The starting design was a nanobody modelled against QueG, the epoxyqueuosine reductase of Dehalobacter, or possibly a single domain of it. All three of its CDR loops rested on a largely helical surface.

Target sequence: MYNYIKDRKYFQRNAAIALGNLGESSAIPDLGIAMDDPEELVRSYAAWALGKIGGNAAKRILEKNHQKQTSEAVQKEIDSALEKMK

Starting nanobody: EVQLVESGGGLVQPGGSLRLSCVGSGRMDDVFFMGWYRQAPGQEPEFLARIFSAGTTEYADSVKGRFTISRDLAKSTVYLQMDYLKPEDTAVYYCNALILFKTPPAWGQGTQVTVSS

Predicted structure:
């Protein structure tokens, strides 16, 4: 019926819709959950967004996830986000 | 609010090159990635390339080795260098940007690329 996730362009579209629903300043817990999302793009966005929000809660989530991420792209986003928080 | 304006499209012979530009304005600090798609008549949009805020890039397999995405952060501009162009590359090329807590992505109005003898 629907093949909206046939390639990366359809997945990116769906992920952008999901990310837009996370909200703003109260999003840190939801972004923490998103750091465990199976999709690399969602995890990368969550790391970037946590860095933009900042604060000790966001920093703790990033540090915890830095230890367990296997994706090079997600690791780079975590590193960049933590650097902005120094 | 982010606005995107593409430029650099045109007519080029097979084997030729073009460089597309996408100039962004507005709250560019809130942009997670900027990227390029294309759409030929009667076809679904096709992802080509994107560049993330951290500087990492992604490419569709169909254009790897021929297309290169780059950026100039001071000018809030993203480029798509297209080499070894083929008639199959004929399409309208769109720039997009994913913005913090915003859906759908921002899109430009497109620039036509025509590859023809």

Residues are numbered sequentially along each chain, without an antibody scheme. In CDR1, Phe32 lay against the target's Ser44, Tyr45 and Trp48, while Asp29 and Asp30 engaged the target's Lys52. CDR2 reached the target's Leu41, Trp48 and Lys76, and CDR3 contributed Leu98, Leu100 and Phe101. Every structure and binding outcome here was computed, and none was measured.

## Candidate 1: L100V, K102G and T103P

In the presence of these three CDR3 substitutions, predicted binding was greatly diminished. Leu100 had rested against the target's Trp48, Ala49 and Lys52, Thr103 had grazed Ile17 and Gly20, and Lys102 had no stable partner. The variant could not be placed reliably. A shorter side chain or an altered loop backbone might have been responsible.

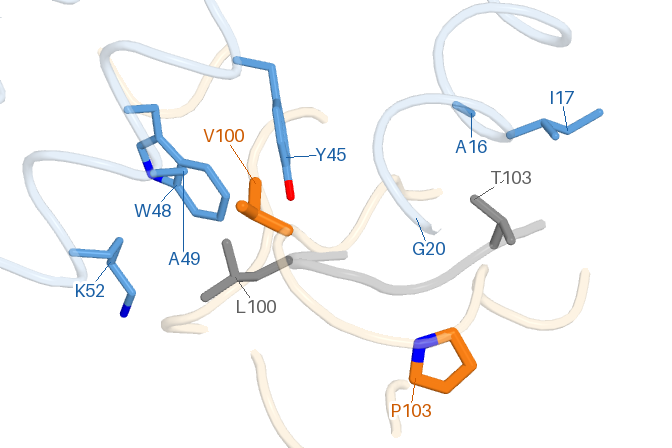
L100V and T103P overlaid on the earlier pose near the target's Gly20 and Trp48, with old side chains gray, new ones orange and target residues blue. Only one of the repeated predictions is pictured each time, with dashes for its possible hydrogen bonds; the text goes by what most predictions agree on, which may be fewer bonds.

## Candidate 2: T56K

Modelled binding after T56K was far worse than that of the current lead, still the starting design. Thr56 in CDR2 had leaned on the target's Lys76, and with lysine no trustworthy pose emerged. Bringing two positive charges together was a plausible cause.

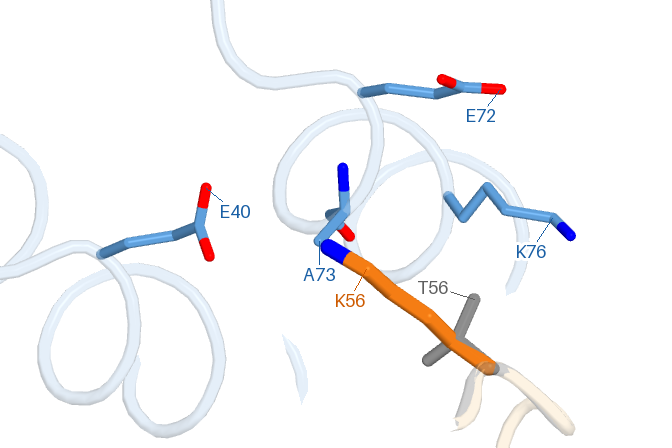
T56K overlaid on the earlier pose, near the target's Glu72, Ala73 and Lys76.

## Candidate 3: T56Y, L100Y and F101Y

Under these three tyrosines, predicted binding was worse. The nanobody shifted, and Tyr56 spread across the target's Glu72, Ala73 and Lys76. Tyr100 hydrogen-bonded to the Gly23 backbone but left Ala49. Tyr101 lost phenylalanine's contacts with Glu24 and Ile53 and its backbone hydrogen bond to Tyr45. No single substitution could be blamed.

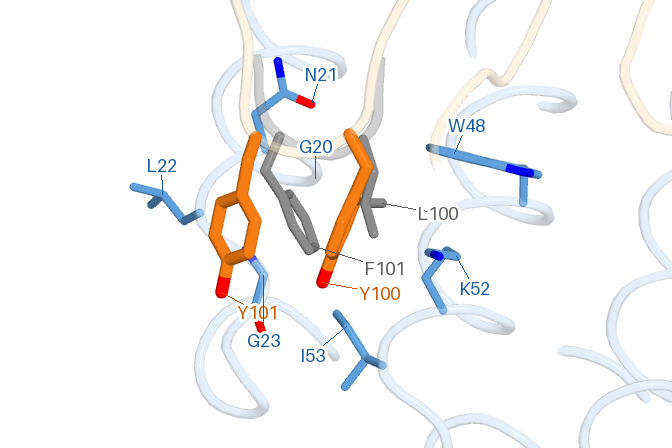
F101Y and L100Y near the target's Gly23, Trp48 and Lys52, with the old binder overlaid on the new pose.

## Candidate 4: S53P

Introducing S53P gave tighter predicted binding. Ser53 in CDR2 had hydrogen-bonded to the target's Trp48, whereas proline nestled against both Trp48 and Glu77. Phe101 also picked up the target's Ser26. A compact ring that stiffens the loop may have been worth more than the hydrogen bond. This became the current lead.

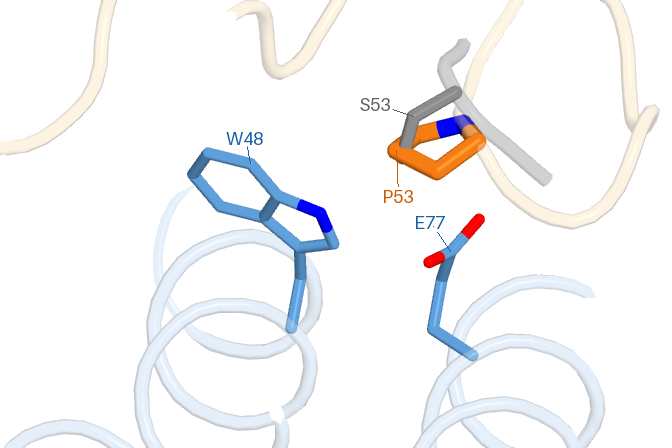
S53P beside the target's Trp48 and Glu77.

## Candidate 5: F52K

F52K was a large loss for computed binding. The nanobody's Phe52 had covered the target's Leu41, and the lysine variant yielded no dependable pose. A charged group was probably a poor partner for that hydrophobic side chain.

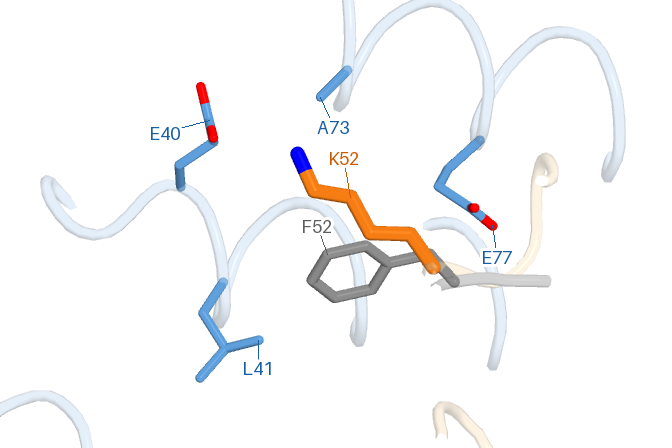
F52K overlaid on the earlier pose, near the target's Glu40 and Leu41.

## Candidate 6: T56S, P104E and P105E

With these three substitutions, predicted binding was enhanced. The nanobody resettled, with Ser56 against the target's Ala73 instead of Lys76. In CDR3, where neither proline had held a steady contact, Glu104 stayed free and Glu105 brushed Gln12. Phe32 gained Leu41, and Phe101 traded Gly23 and Ser26 for Ala27. The credit could not be divided, and all three joined S53P in the current lead.

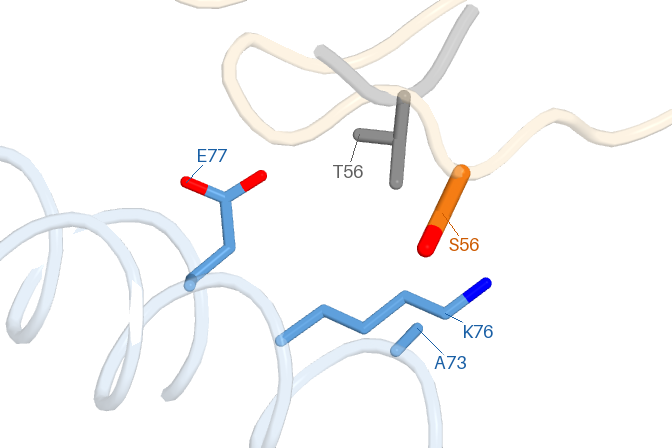
T56S near the target's Ala73, Lys76 and Glu77.

## Candidate 7: F101R

Modelled binding after F101R fell far below that of the current lead. Phe101 had touched the target's Leu22, Glu24 and Ala27, with its backbone hydrogen-bonded to Tyr45. Arginine kept only Leu22 and added Asn21, while the nanobody moved and Leu100 lost Ala49. The site seemed to prefer a nonpolar ring to a flexible cation, even with Glu24 nearby.

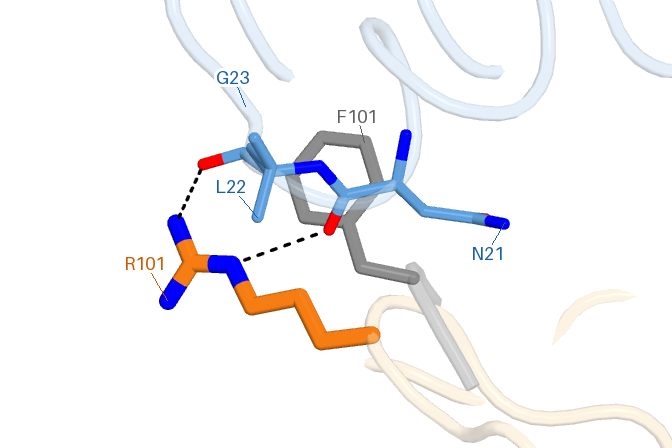
F101R near the target's Asn21, Leu22 and Gly23, with the old binder overlaid on the new pose.

## Candidate 8: L100F

Under L100F, predicted binding was about the same. Like leucine, phenylalanine lay against the target's Trp48 and Ala49, though it exchanged Tyr45 for Glu24 and Lys52. The patch apparently accepted either hydrophobic side chain, and the current lead kept leucine.

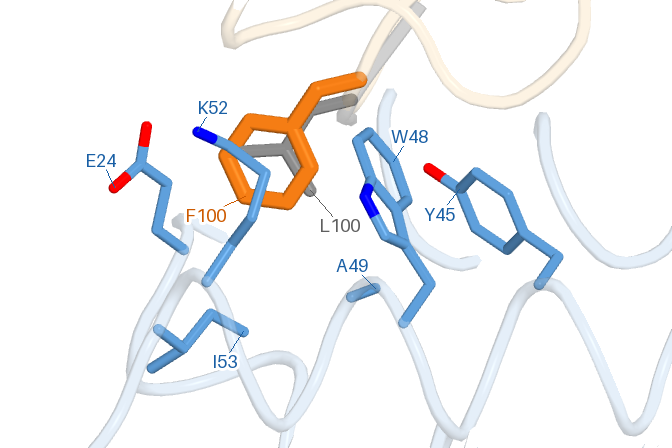
L100F among the target's Glu24, Tyr45, Trp48, Ala49 and Lys52.

## Candidate 9: D29E

Introducing D29E left computed binding steady. Both acids made the same backbone hydrogen bond with the target's Lys52, which probably explains why an extra methylene in this CDR1 side chain mattered little. Asp29 stayed.

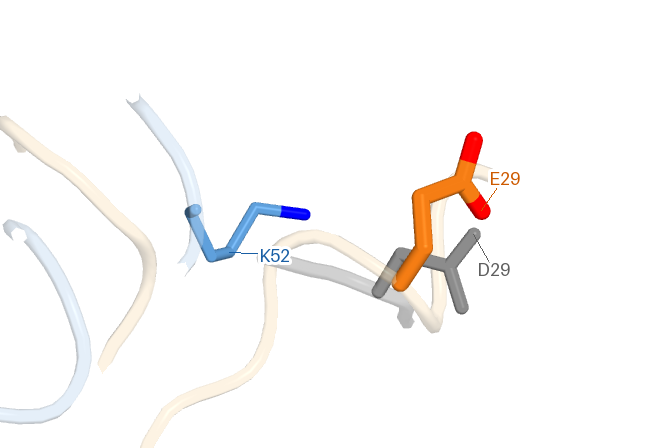
D29E beside the target's Lys52.

## Candidate 10: F33W

F33W was a loss for predicted binding. Phe33 in CDR1 had sat firmly against the target's Leu41, which tryptophan only skimmed, and Phe101 lost Ala27. The larger ring may have been unable to settle into the same space.

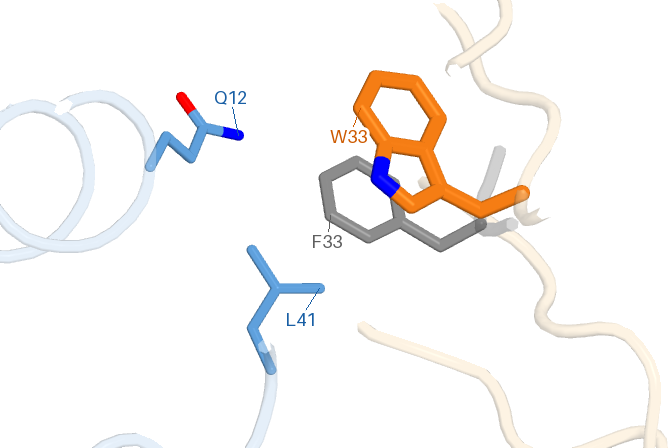
F33W near the target's Gln12 and Leu41.

## Candidate 11: P53Y

In the presence of P53Y, modelled binding was sharply diminished. Tyrosine kept proline's contact with the target's Trp48 but left Glu77 and hydrogen-bonded to Lys84. The nanobody shifted, its Arg50 and Glu58 finding the target's Tyr10 and Lys9 while Phe32 swapped Leu41 for Glu77. The bulky ring probably displaced the interface, and the new polar contacts did not compensate.

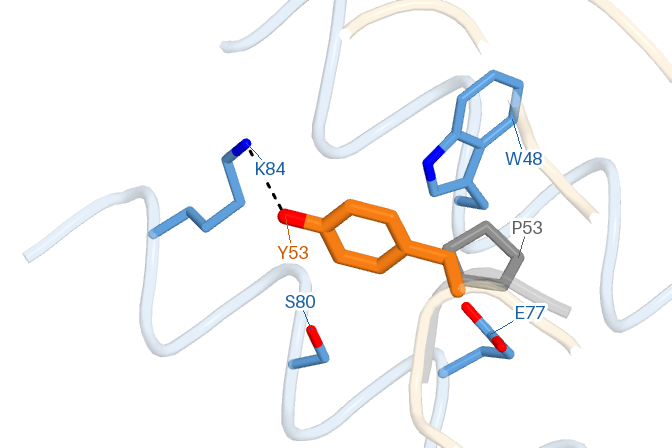
P53Y near the target's Trp48, Glu77, Ser80 and Lys84.

## Candidate 12: E105D

Predicted binding after E105D was on par with that of the current lead. Glu105 had grazed the target's Gln12, while aspartate formed a salt bridge with Arg8 in a shifted pose. Exposed salt bridges often add little because water competes for both charges, which may have applied here. Glu105 was retained.

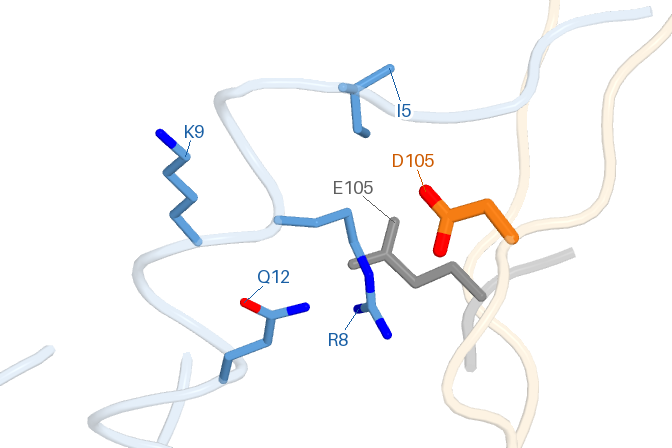
E105D near the target's Arg8, Lys9 and Gln12.

## Candidate 13: P53S

Under the reversion P53S, computed binding was worse. Serine restored the hydrogen bond to the target's Trp48 but gave up proline's contact with Glu77. Phe32 lost Leu41, although it, Leu100 and Phe101 each gained another neighbour. Proline's shape again seemed more useful than serine's hydroxyl.

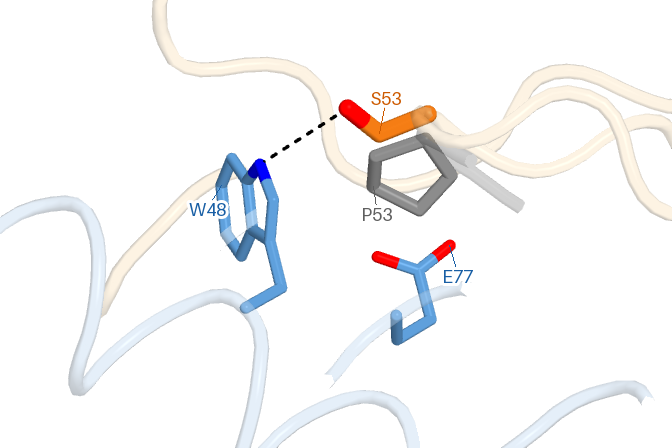
P53S beside the target's Trp48 and Glu77.

## Candidate 14: P53S, L98H and E105P

Introducing these three substitutions gave much looser predicted binding. Ser53 again hydrogen-bonded to the target's Trp48. His98 and Pro105 lost the light contacts their predecessors had made with Leu19, Tyr45 and Gln12. As the nanobody moved, Phe32 left Leu41 and its Glu58 approached the target's like-charged Glu40. P53S alone had cost less, suggesting that one or both CDR3 changes added to the decline.

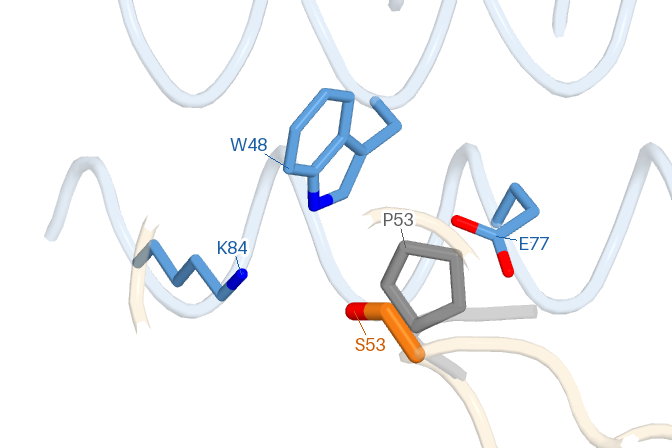
P53S near the target's Trp48, Glu77 and Lys84.

## Candidate 15: P53S, S56T and L98D

This combination was a heavy loss for modelled binding. In an altered pose, Ser53 hydrogen-bonded to the target's Trp48 and Glu77, Thr56 returned from Ala73 to Lys76, and Asp29 gained a salt bridge with the target's Lys52. Asp98 only skimmed Tyr45 and lost Leu19. A charge beside that aromatic ring may have hurt, but it was not tested alone.

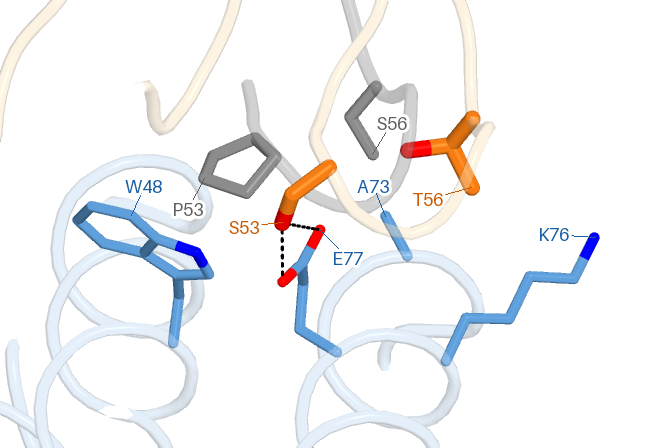
P53S and S56T near the target's Trp48, Ala73, Lys76 and Glu77.

## Candidate 16: L100D

With L100D, predicted binding was greatly diminished. Leucine had covered the target's Tyr45, Trp48 and Ala49, and aspartate kept only Trp48. The nanobody shifted and Phe101 lost Glu24 and Ala27, while Arg50 and Leu98 found the target's Asp7 and Phe11. Since phenylalanine had been tolerated, the likely problem was a short, charged side chain on a nonpolar patch.

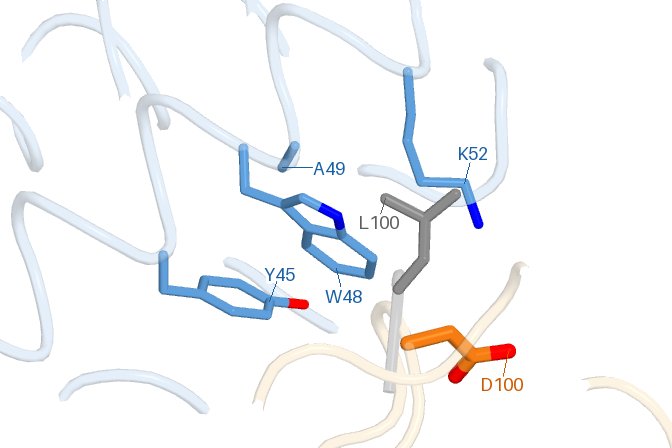
L100D near the target's Tyr45, Trp48, Ala49 and Lys52.

## Candidate 17: F52L

Computed binding after F52L was better than that of the current lead. Leucine preserved the contact with the target's Leu41, and the nanobody's Arg50 now reached that residue too. Unlike lysine, it kept the position hydrophobic, and its smaller size may have allowed a closer fit. The substitution was carried forward.

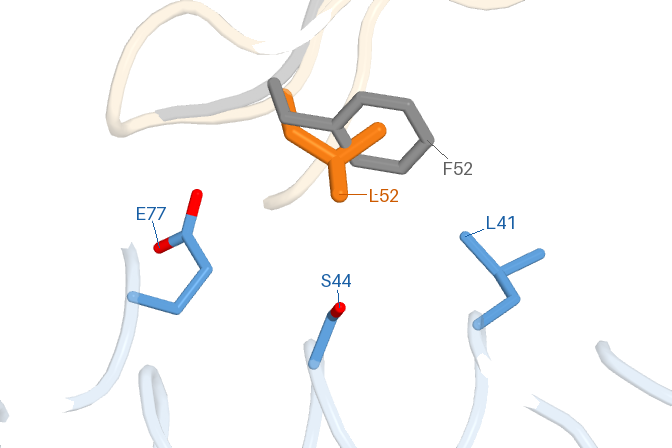
F52L near the target's Leu41, Ser44 and Glu77.

## The final design

Candidate 17 was the best overall, carrying F52L, S53P, T56S, P104E and P105E. It was predicted to bind far better than the starting design, with a confidently modelled interface.

Final nanobody: EVQLVESGGGLVQPGGSLRLSCVGSGRMDDVFFMGWYRQAPGQEPEFLARILPAGSTEYADSVKGRFTISRDLAKSTVYLQMDYLKPEDTAVYYCNALILFKTEEAWGQGTQVTVSS

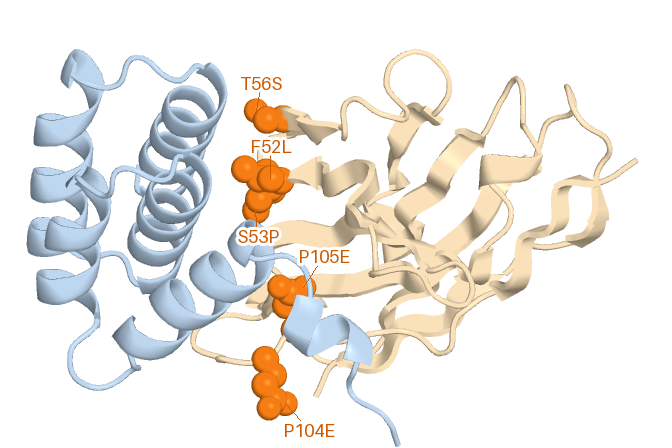
The final complex, with the target pale blue, the nanobody pale orange and side chains that differ from the start as orange spheres.

## What this target wants

The predictions favored hydrophobic cover for the target's Leu41, Tyr45, Trp48 and Ala49. The nanobody's Phe32 spanned the first three, though it was never varied. Against Leu41, they preferred phenylalanine to tryptophan at binder position 33, and leucine to phenylalanine at 52. Position 100 took leucine or phenylalanine over Trp48 and Ala49, while Phe101 lay against Glu24 and Ala27 and hydrogen-bonded through its backbone to Tyr45.

In CDR2, the models favored proline at 53, against the target's Trp48 and Glu77, and a small serine at 56, although serine gained only alongside the two CDR3 glutamates. Asp30 supplied a salt bridge to the target's Lys52, and either acid served at binder positions 29 and 105.

The predictions argued against charge at binder positions 52, 100 and 101, lysine at 56, and extra bulk at 33 or 53. Polar replacements at 98 were also suspect, though tried only in combination. New hydrogen bonds and salt bridges repeatedly failed to make up for disturbed hydrophobic contacts.